The surface we are looking at belongs to Gar1, an archaeal protein of the H/ACA RNA-protein complex. It is built mostly of strands, with a little loop at the edges, and it mixes hydrophobic side chains with charged ones. The binder covering it is a nanobody of 112 residues, numbered sequentially rather than by an antibody scheme. All the structures and binding effects here come from computation, and none has been measured.

Here is the target: MLYLSSQFKKSSHLKLKNWIRLNLAYLGLSKKHAIFRARRWEKSLERIFKKTLYTEKYEEIGKIHDIFGPVKMPFISVKVQNEDFDPHGKFYAKLT

And here is the starting nanobody: EVQLVESGGGLVQAGGSLRLSCVASGIILFDSYLAWYRQPPGNERDWVATILPFLTDYADSVKGRFTVSRDNAKNTLYLQMNSLEPEDTATYYCWDNDRKIWGQGTLVTVSS

On the target, L27, I35, F68 and F75 supply hydrophobic surface, while K31, R37 and D66 supply charge. The nanobody meets them with all three CDR loops and a framework residue, W47. Each trial makes one substitution in the running best, which for now is the starting design.

We begin in CDR1 with S32I, at a serine that only grazes the target's K31. The variant scores far below the start, and the model cannot place it on the target with confidence. A branched, hydrophobic side chain may crowd the loop here.

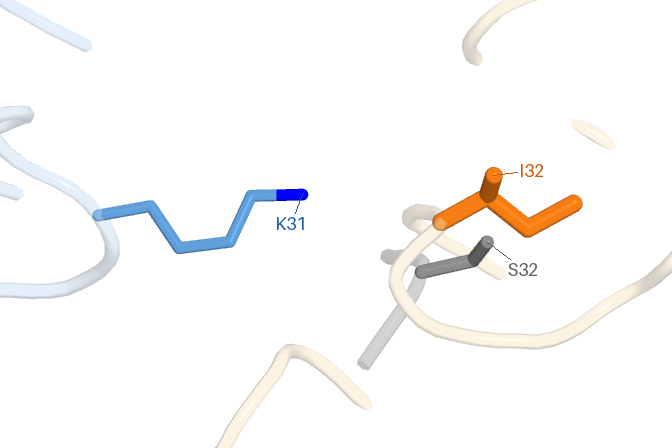
S32I near the target's K31, with the old side chain in gray, the new one in orange and target residues in blue. Only one of the repeated predictions is pictured each time, with dashes for its possible hydrogen bonds; a bond that most other predictions lack is treated as absent in the text.

S32W puts a large aromatic ring in place of that same lightly touching serine. This is expected to reduce affinity sharply, and again no reliable complex emerges. Taken with isoleucine, it suggests that the position needs something small or polar.

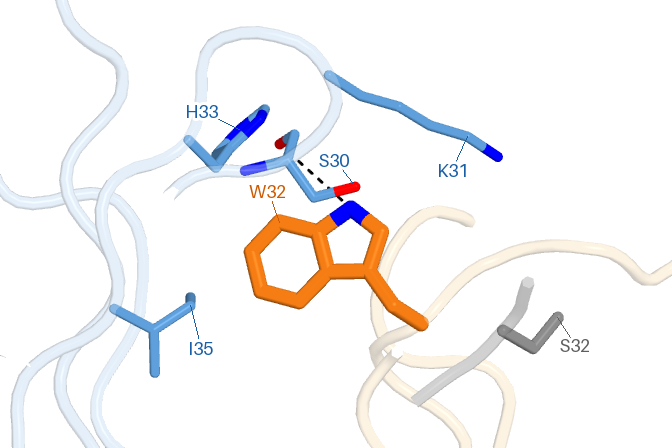
S32W with the target's S30, K31, H33 and I35.

Over in CDR3, K100Y replaces a lysine that forms a salt bridge with the target's D66. The design scores far below the running best, and its binding mode becomes uncertain. Tyrosine can donate a hydrogen bond but has no positive charge, so the loss of the ion pair is a likely cause.

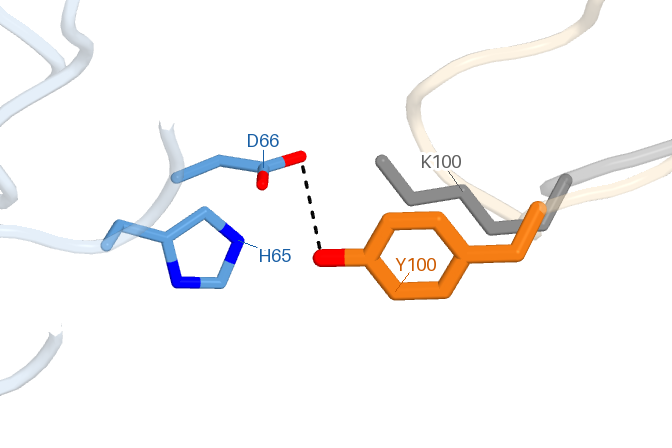
K100Y beside the target's H65 and D66.

Now to CDR2 and F54L. The phenylalanine lies against the target's L27, G28, S30 and I35. With leucine, predicted affinity drops steeply, and there is no trustworthy structure to inspect. Leucine is hydrophobic too, but it probably cannot cover this stretch of strand as a flat ring does.

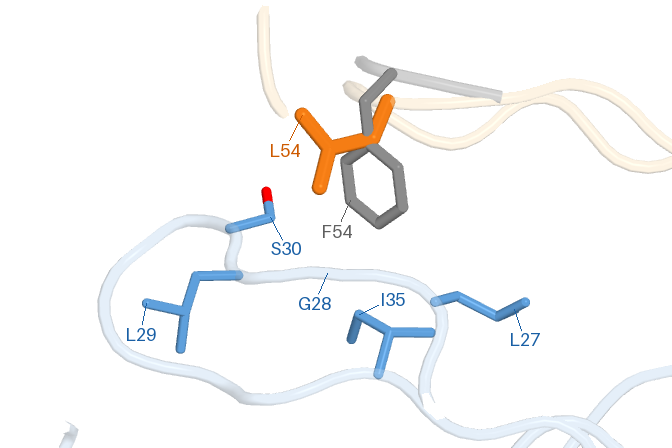
F54L with the target's L27 through S30 and I35.

Nearby, L52F changes a leucine that just brushes the target's I35 and F68. The result scores far above the start and becomes the running best. The new ring packs against I35, F68 and F75, apparently filling a hydrophobic space that leucine left partly empty. Its neighbors adjust as well: the binder's W47 gains contact with the target's F75, and F54 with the target's L29, while Y33 stops packing against the target's S30.

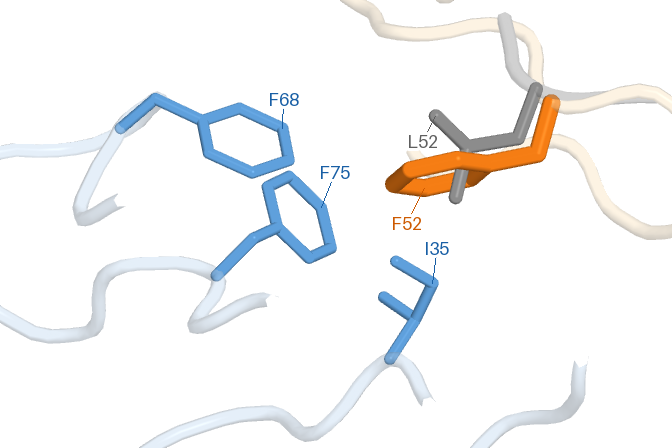
L52F among the target's I35, F68 and F75.

With F52W, the ring now resting on the target's I35, F68 and F75 grows larger still. A large loss of affinity is expected, and the model no longer settles on a placement. The space that takes phenylalanine may be too tight for an indole, so F52 stays.

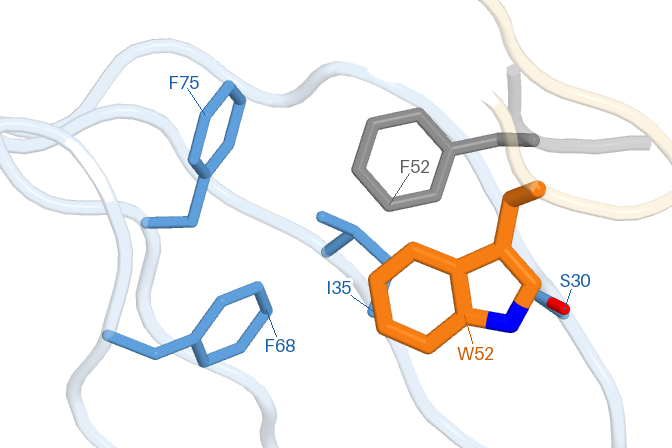
F52W with the target's S30, I35, F68 and F75.

Back in CDR3, N97S shortens an asparagine that hydrogen bonds to the target's D66 and leans on its F68. The variant scores well below the running best, a large drop that leaves no dependable complex. Serine is polar, but it may be too short to serve both partners.

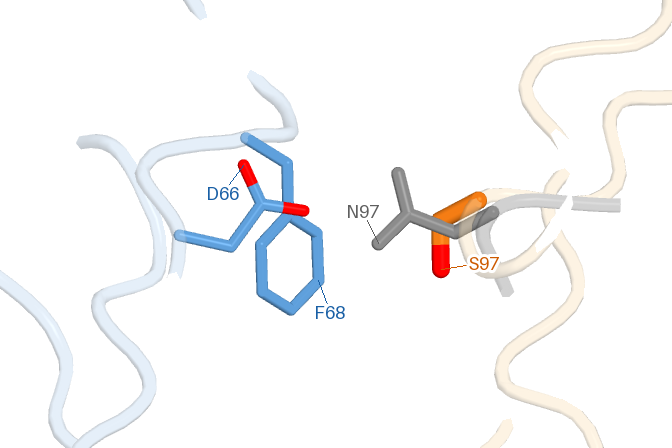
N97S near the target's D66 and F68.

N97F offers a ring in place of the same asparagine, between the target's D66 and F68. This too is expected to reduce affinity greatly, and the docking is uncertain. A ring might suit F68, but it cannot hydrogen bond to D66. Both results point to a need for asparagine's combination of reach and polarity.

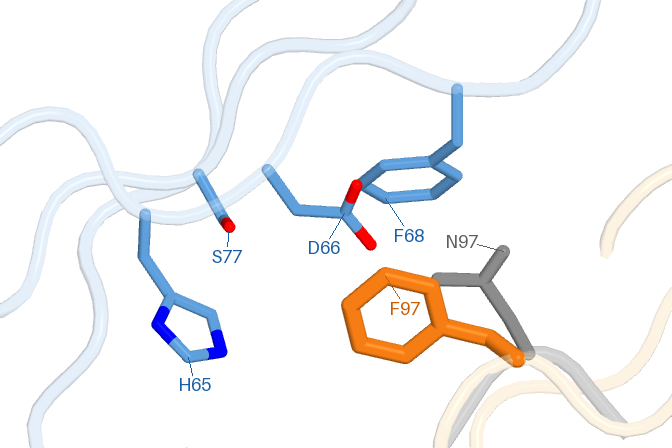
N97F laid onto the earlier design's pose, with the target's H65, D66, F68 and S77.

F54L now comes up in the design carrying F52, where F54 spans the target's L27 through S30 and I35. It scores far below the running best, once more without a convincing placement. The ring at 52 evidently does not make up for losing the one at 54.

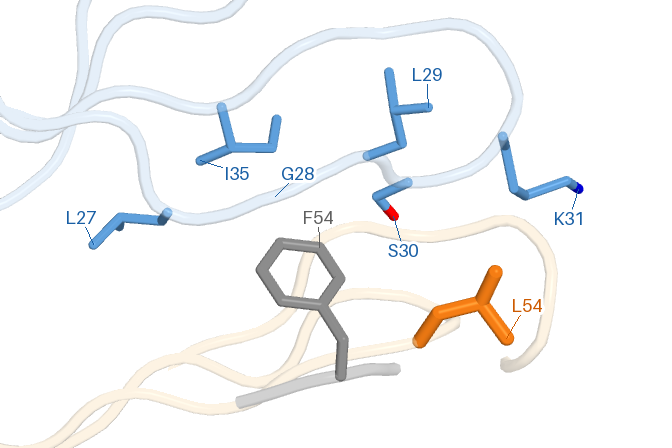
F54L with the target's L27 through K31 and I35.

Next is D57E in CDR2, where the aspartate forms a salt bridge with the target's R37 and by now also touches its F75. The substitution is expected to enhance affinity, and we carry it forward. Glutamate has the same partners, so the contacts alone do not explain the gain. Its extra methylene may let the charges meet with less strain.

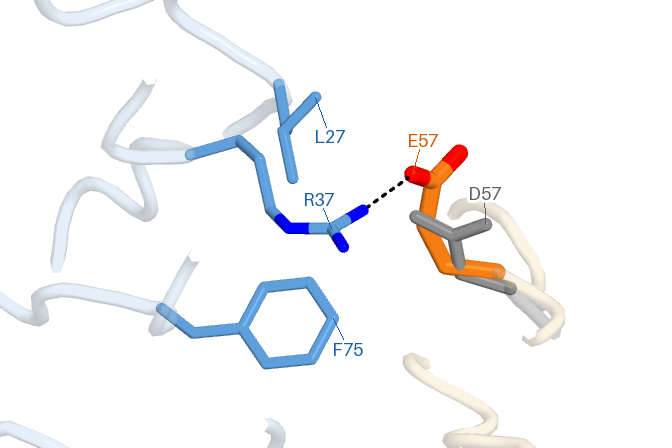
D57E with the target's L27, R37 and F75.

Y33T takes us to CDR1. In the running best, this tyrosine hydrogen bonds to the target's S30, through both backbone and side chain, and packs against its K31, I35 and F68. The variant scores below that design. Threonine keeps only the contact with F68, presumably because its hydroxyl sits too near the binder's backbone to reach S30.

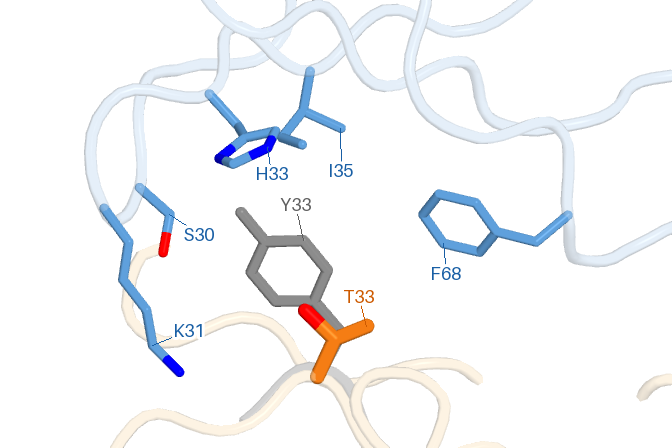
Y33T with the target's S30, K31, H33, I35 and F68.

D31G strips the side chain from an aspartate that rests against the target's K31 and makes a backbone hydrogen bond to it. Affinity is expected to fall sharply. The backbone bond survives, but the packing goes, and the binder's Y33 loses a hydrogen bond to the target's S30. Glycine may loosen the loop, and it also removes a negative charge beside a lysine.

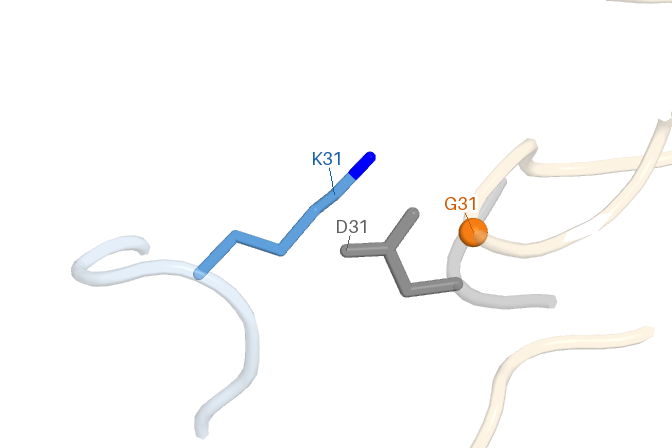
D31G beside the target's K31.

One residue earlier, F30K replaces a binder phenylalanine that has no consistent contact with the target. This design scores above the running best and takes its place, with F52 and E57 retained. The lysine makes no lasting contact either, so the interface offers no direct explanation. Perhaps a charged side chain suits the loop's surroundings better than a hydrophobic ring.

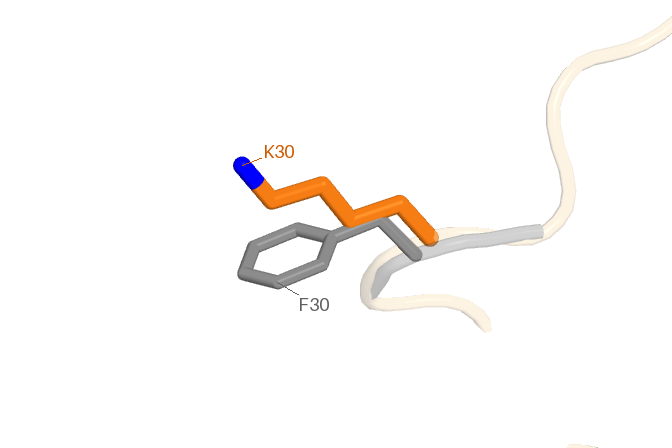
F30K, with no target residue close enough to be drawn.

F54T puts a small polar residue in place of the ring covering the target's L27 through S30 and I35. It is expected to reduce affinity by a wide margin. Threonine does hydrogen bond to the backbone of the target's L29, and the binder's E57 comes to touch L27. But the ring's packing is gone, and the target's S30 loses both a hydrogen bond from Y33 and its contact with P53. The new bond seems poor compensation for that coverage.

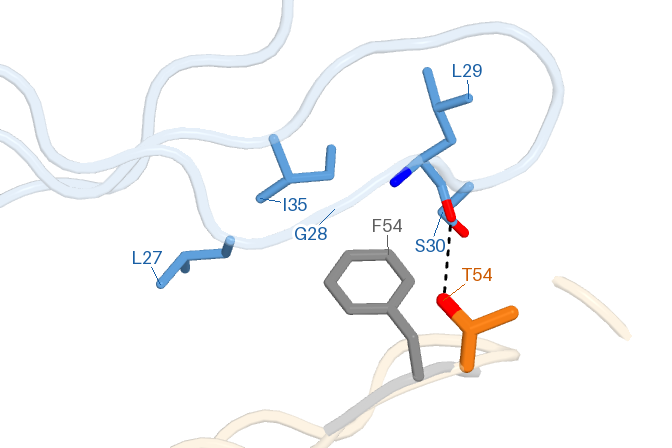
F54T with the target's L27 through S30 and I35.

Next door, P53R swaps out the proline that sits against the target's S30. The variant scores far below the running best, with no clear way of docking. Proline may hold CDR2 in the shape that presents F52 and F54, and arginine also brings bulk and positive charge toward the target's K31.

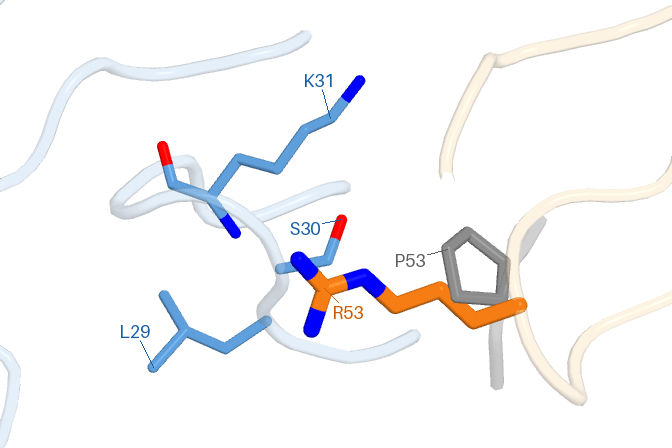
P53R laid onto the earlier design's pose, with the target's L29, S30 and K31.

F52I exchanges the ring on the target's I35, F68 and F75 for a branched aliphatic side chain. A reduction in affinity is expected. Isoleucine reaches only I35, and the binder's Y33 takes over from P53 in packing on the target's S30. Like the original leucine, it seems to underfill a space that tryptophan may overfill.

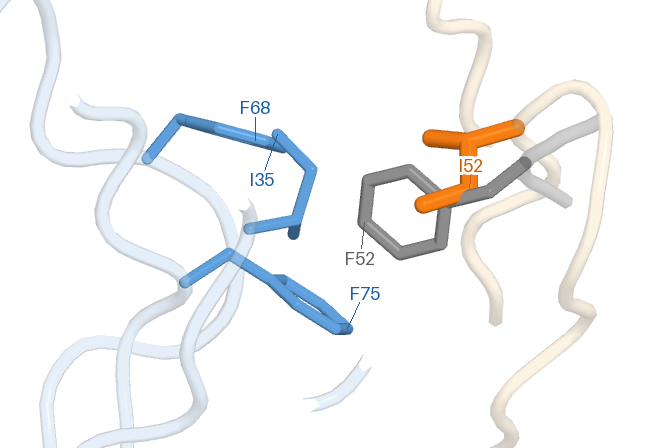
F52I with the target's I35, F68 and F75.

We meet F54L again, now alongside K30, F52 and E57, with the phenylalanine still across the target's L27 through S30 and I35. It scores far below the running best. This time there is a structure to read, and the leucine only skims the target's L29. The binder's E57 picks up L27, while at the target's S30, Y33 trades a hydrogen bond for packing and P53 loses contact. This supports the idea that the strand needs a broad ring.

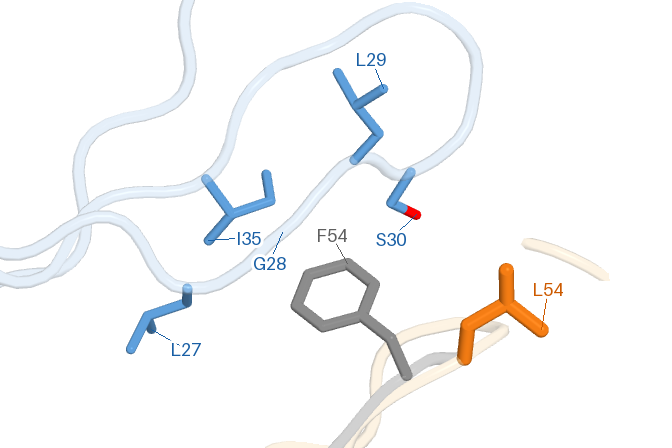
F54L with the target's L27 through S30 and I35.

Y33H tries a smaller ring in place of the tyrosine that bonds to the target's S30 and packs on its K31, I35 and F68. This is expected to reduce affinity. Histidine still hydrogen bonds to S30 and packs against S30 and K31, but it loses the backbone bond and the contacts with I35 and F68. Threonine and histidine each do part of the job, and tyrosine appears large enough to do it all.

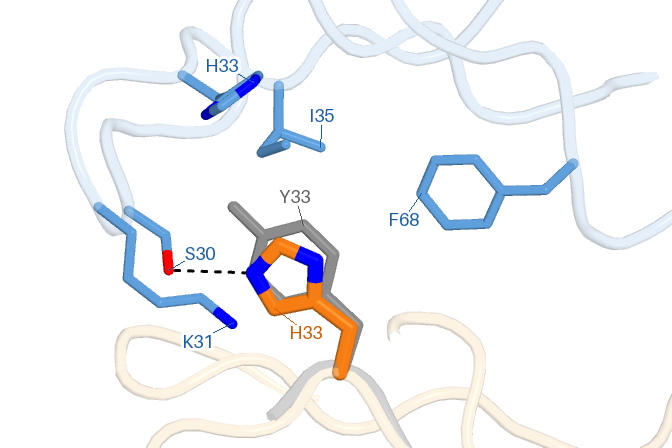
Y33H with the target's S30, K31, H33, I35 and F68.

The best design overall therefore carries L52F, D57E and F30K. It scores far above the start, and its interface is predicted with confidence.

Its sequence is: EVQLVESGGGLVQAGGSLRLSCVASGIILKDSYLAWYRQPPGNERDWVATIFPFLTEYADSVKGRFTVSRDNAKNTLYLQMNSLEPEDTATYYCWDNDRKIWGQGTLVTVSS

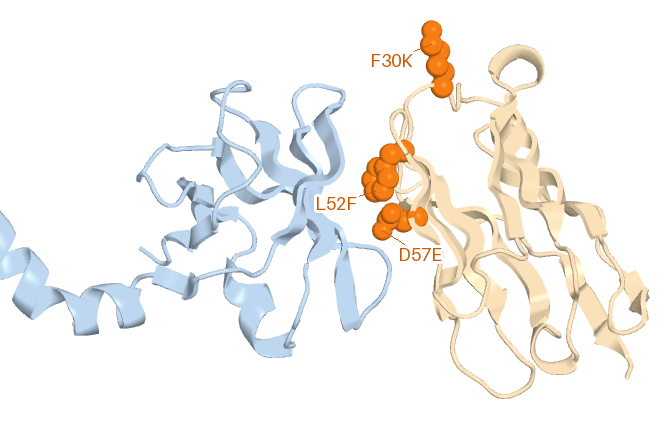
The final complex, with the target in pale blue, the binder in pale orange and the side chains that differ from the start as orange spheres.

So what does this target want from a binder? The predictions favor a center of well-fitted aromatic rings: F52 against the target's I35, F68 and F75, F54 across its L27 through S30, and Y33 linking its S30 to the hydrophobic patch. The binder's W47, T50 and L55 extend that packing, though they were never varied.

Around this center, the predictions favor matched polar partners: E57 for the target's R37, and N97 and K100 for its D66. The target's K31 is met by D31 and by a salt bridge from the untested D98. They also favor keeping S32 and P53 in the binder's loops, and lysine over phenylalanine at its position 30, away from the contact surface.

The changes to avoid, on these predictions, are bulk at 32, glycine at 31, arginine at 53, smaller side chains at 33, 52 or 54, and tryptophan at 52. The same goes for disturbing the residues that face the target's D66. An added ring is favored only where there seems to be hydrophobic space of the right size to receive it.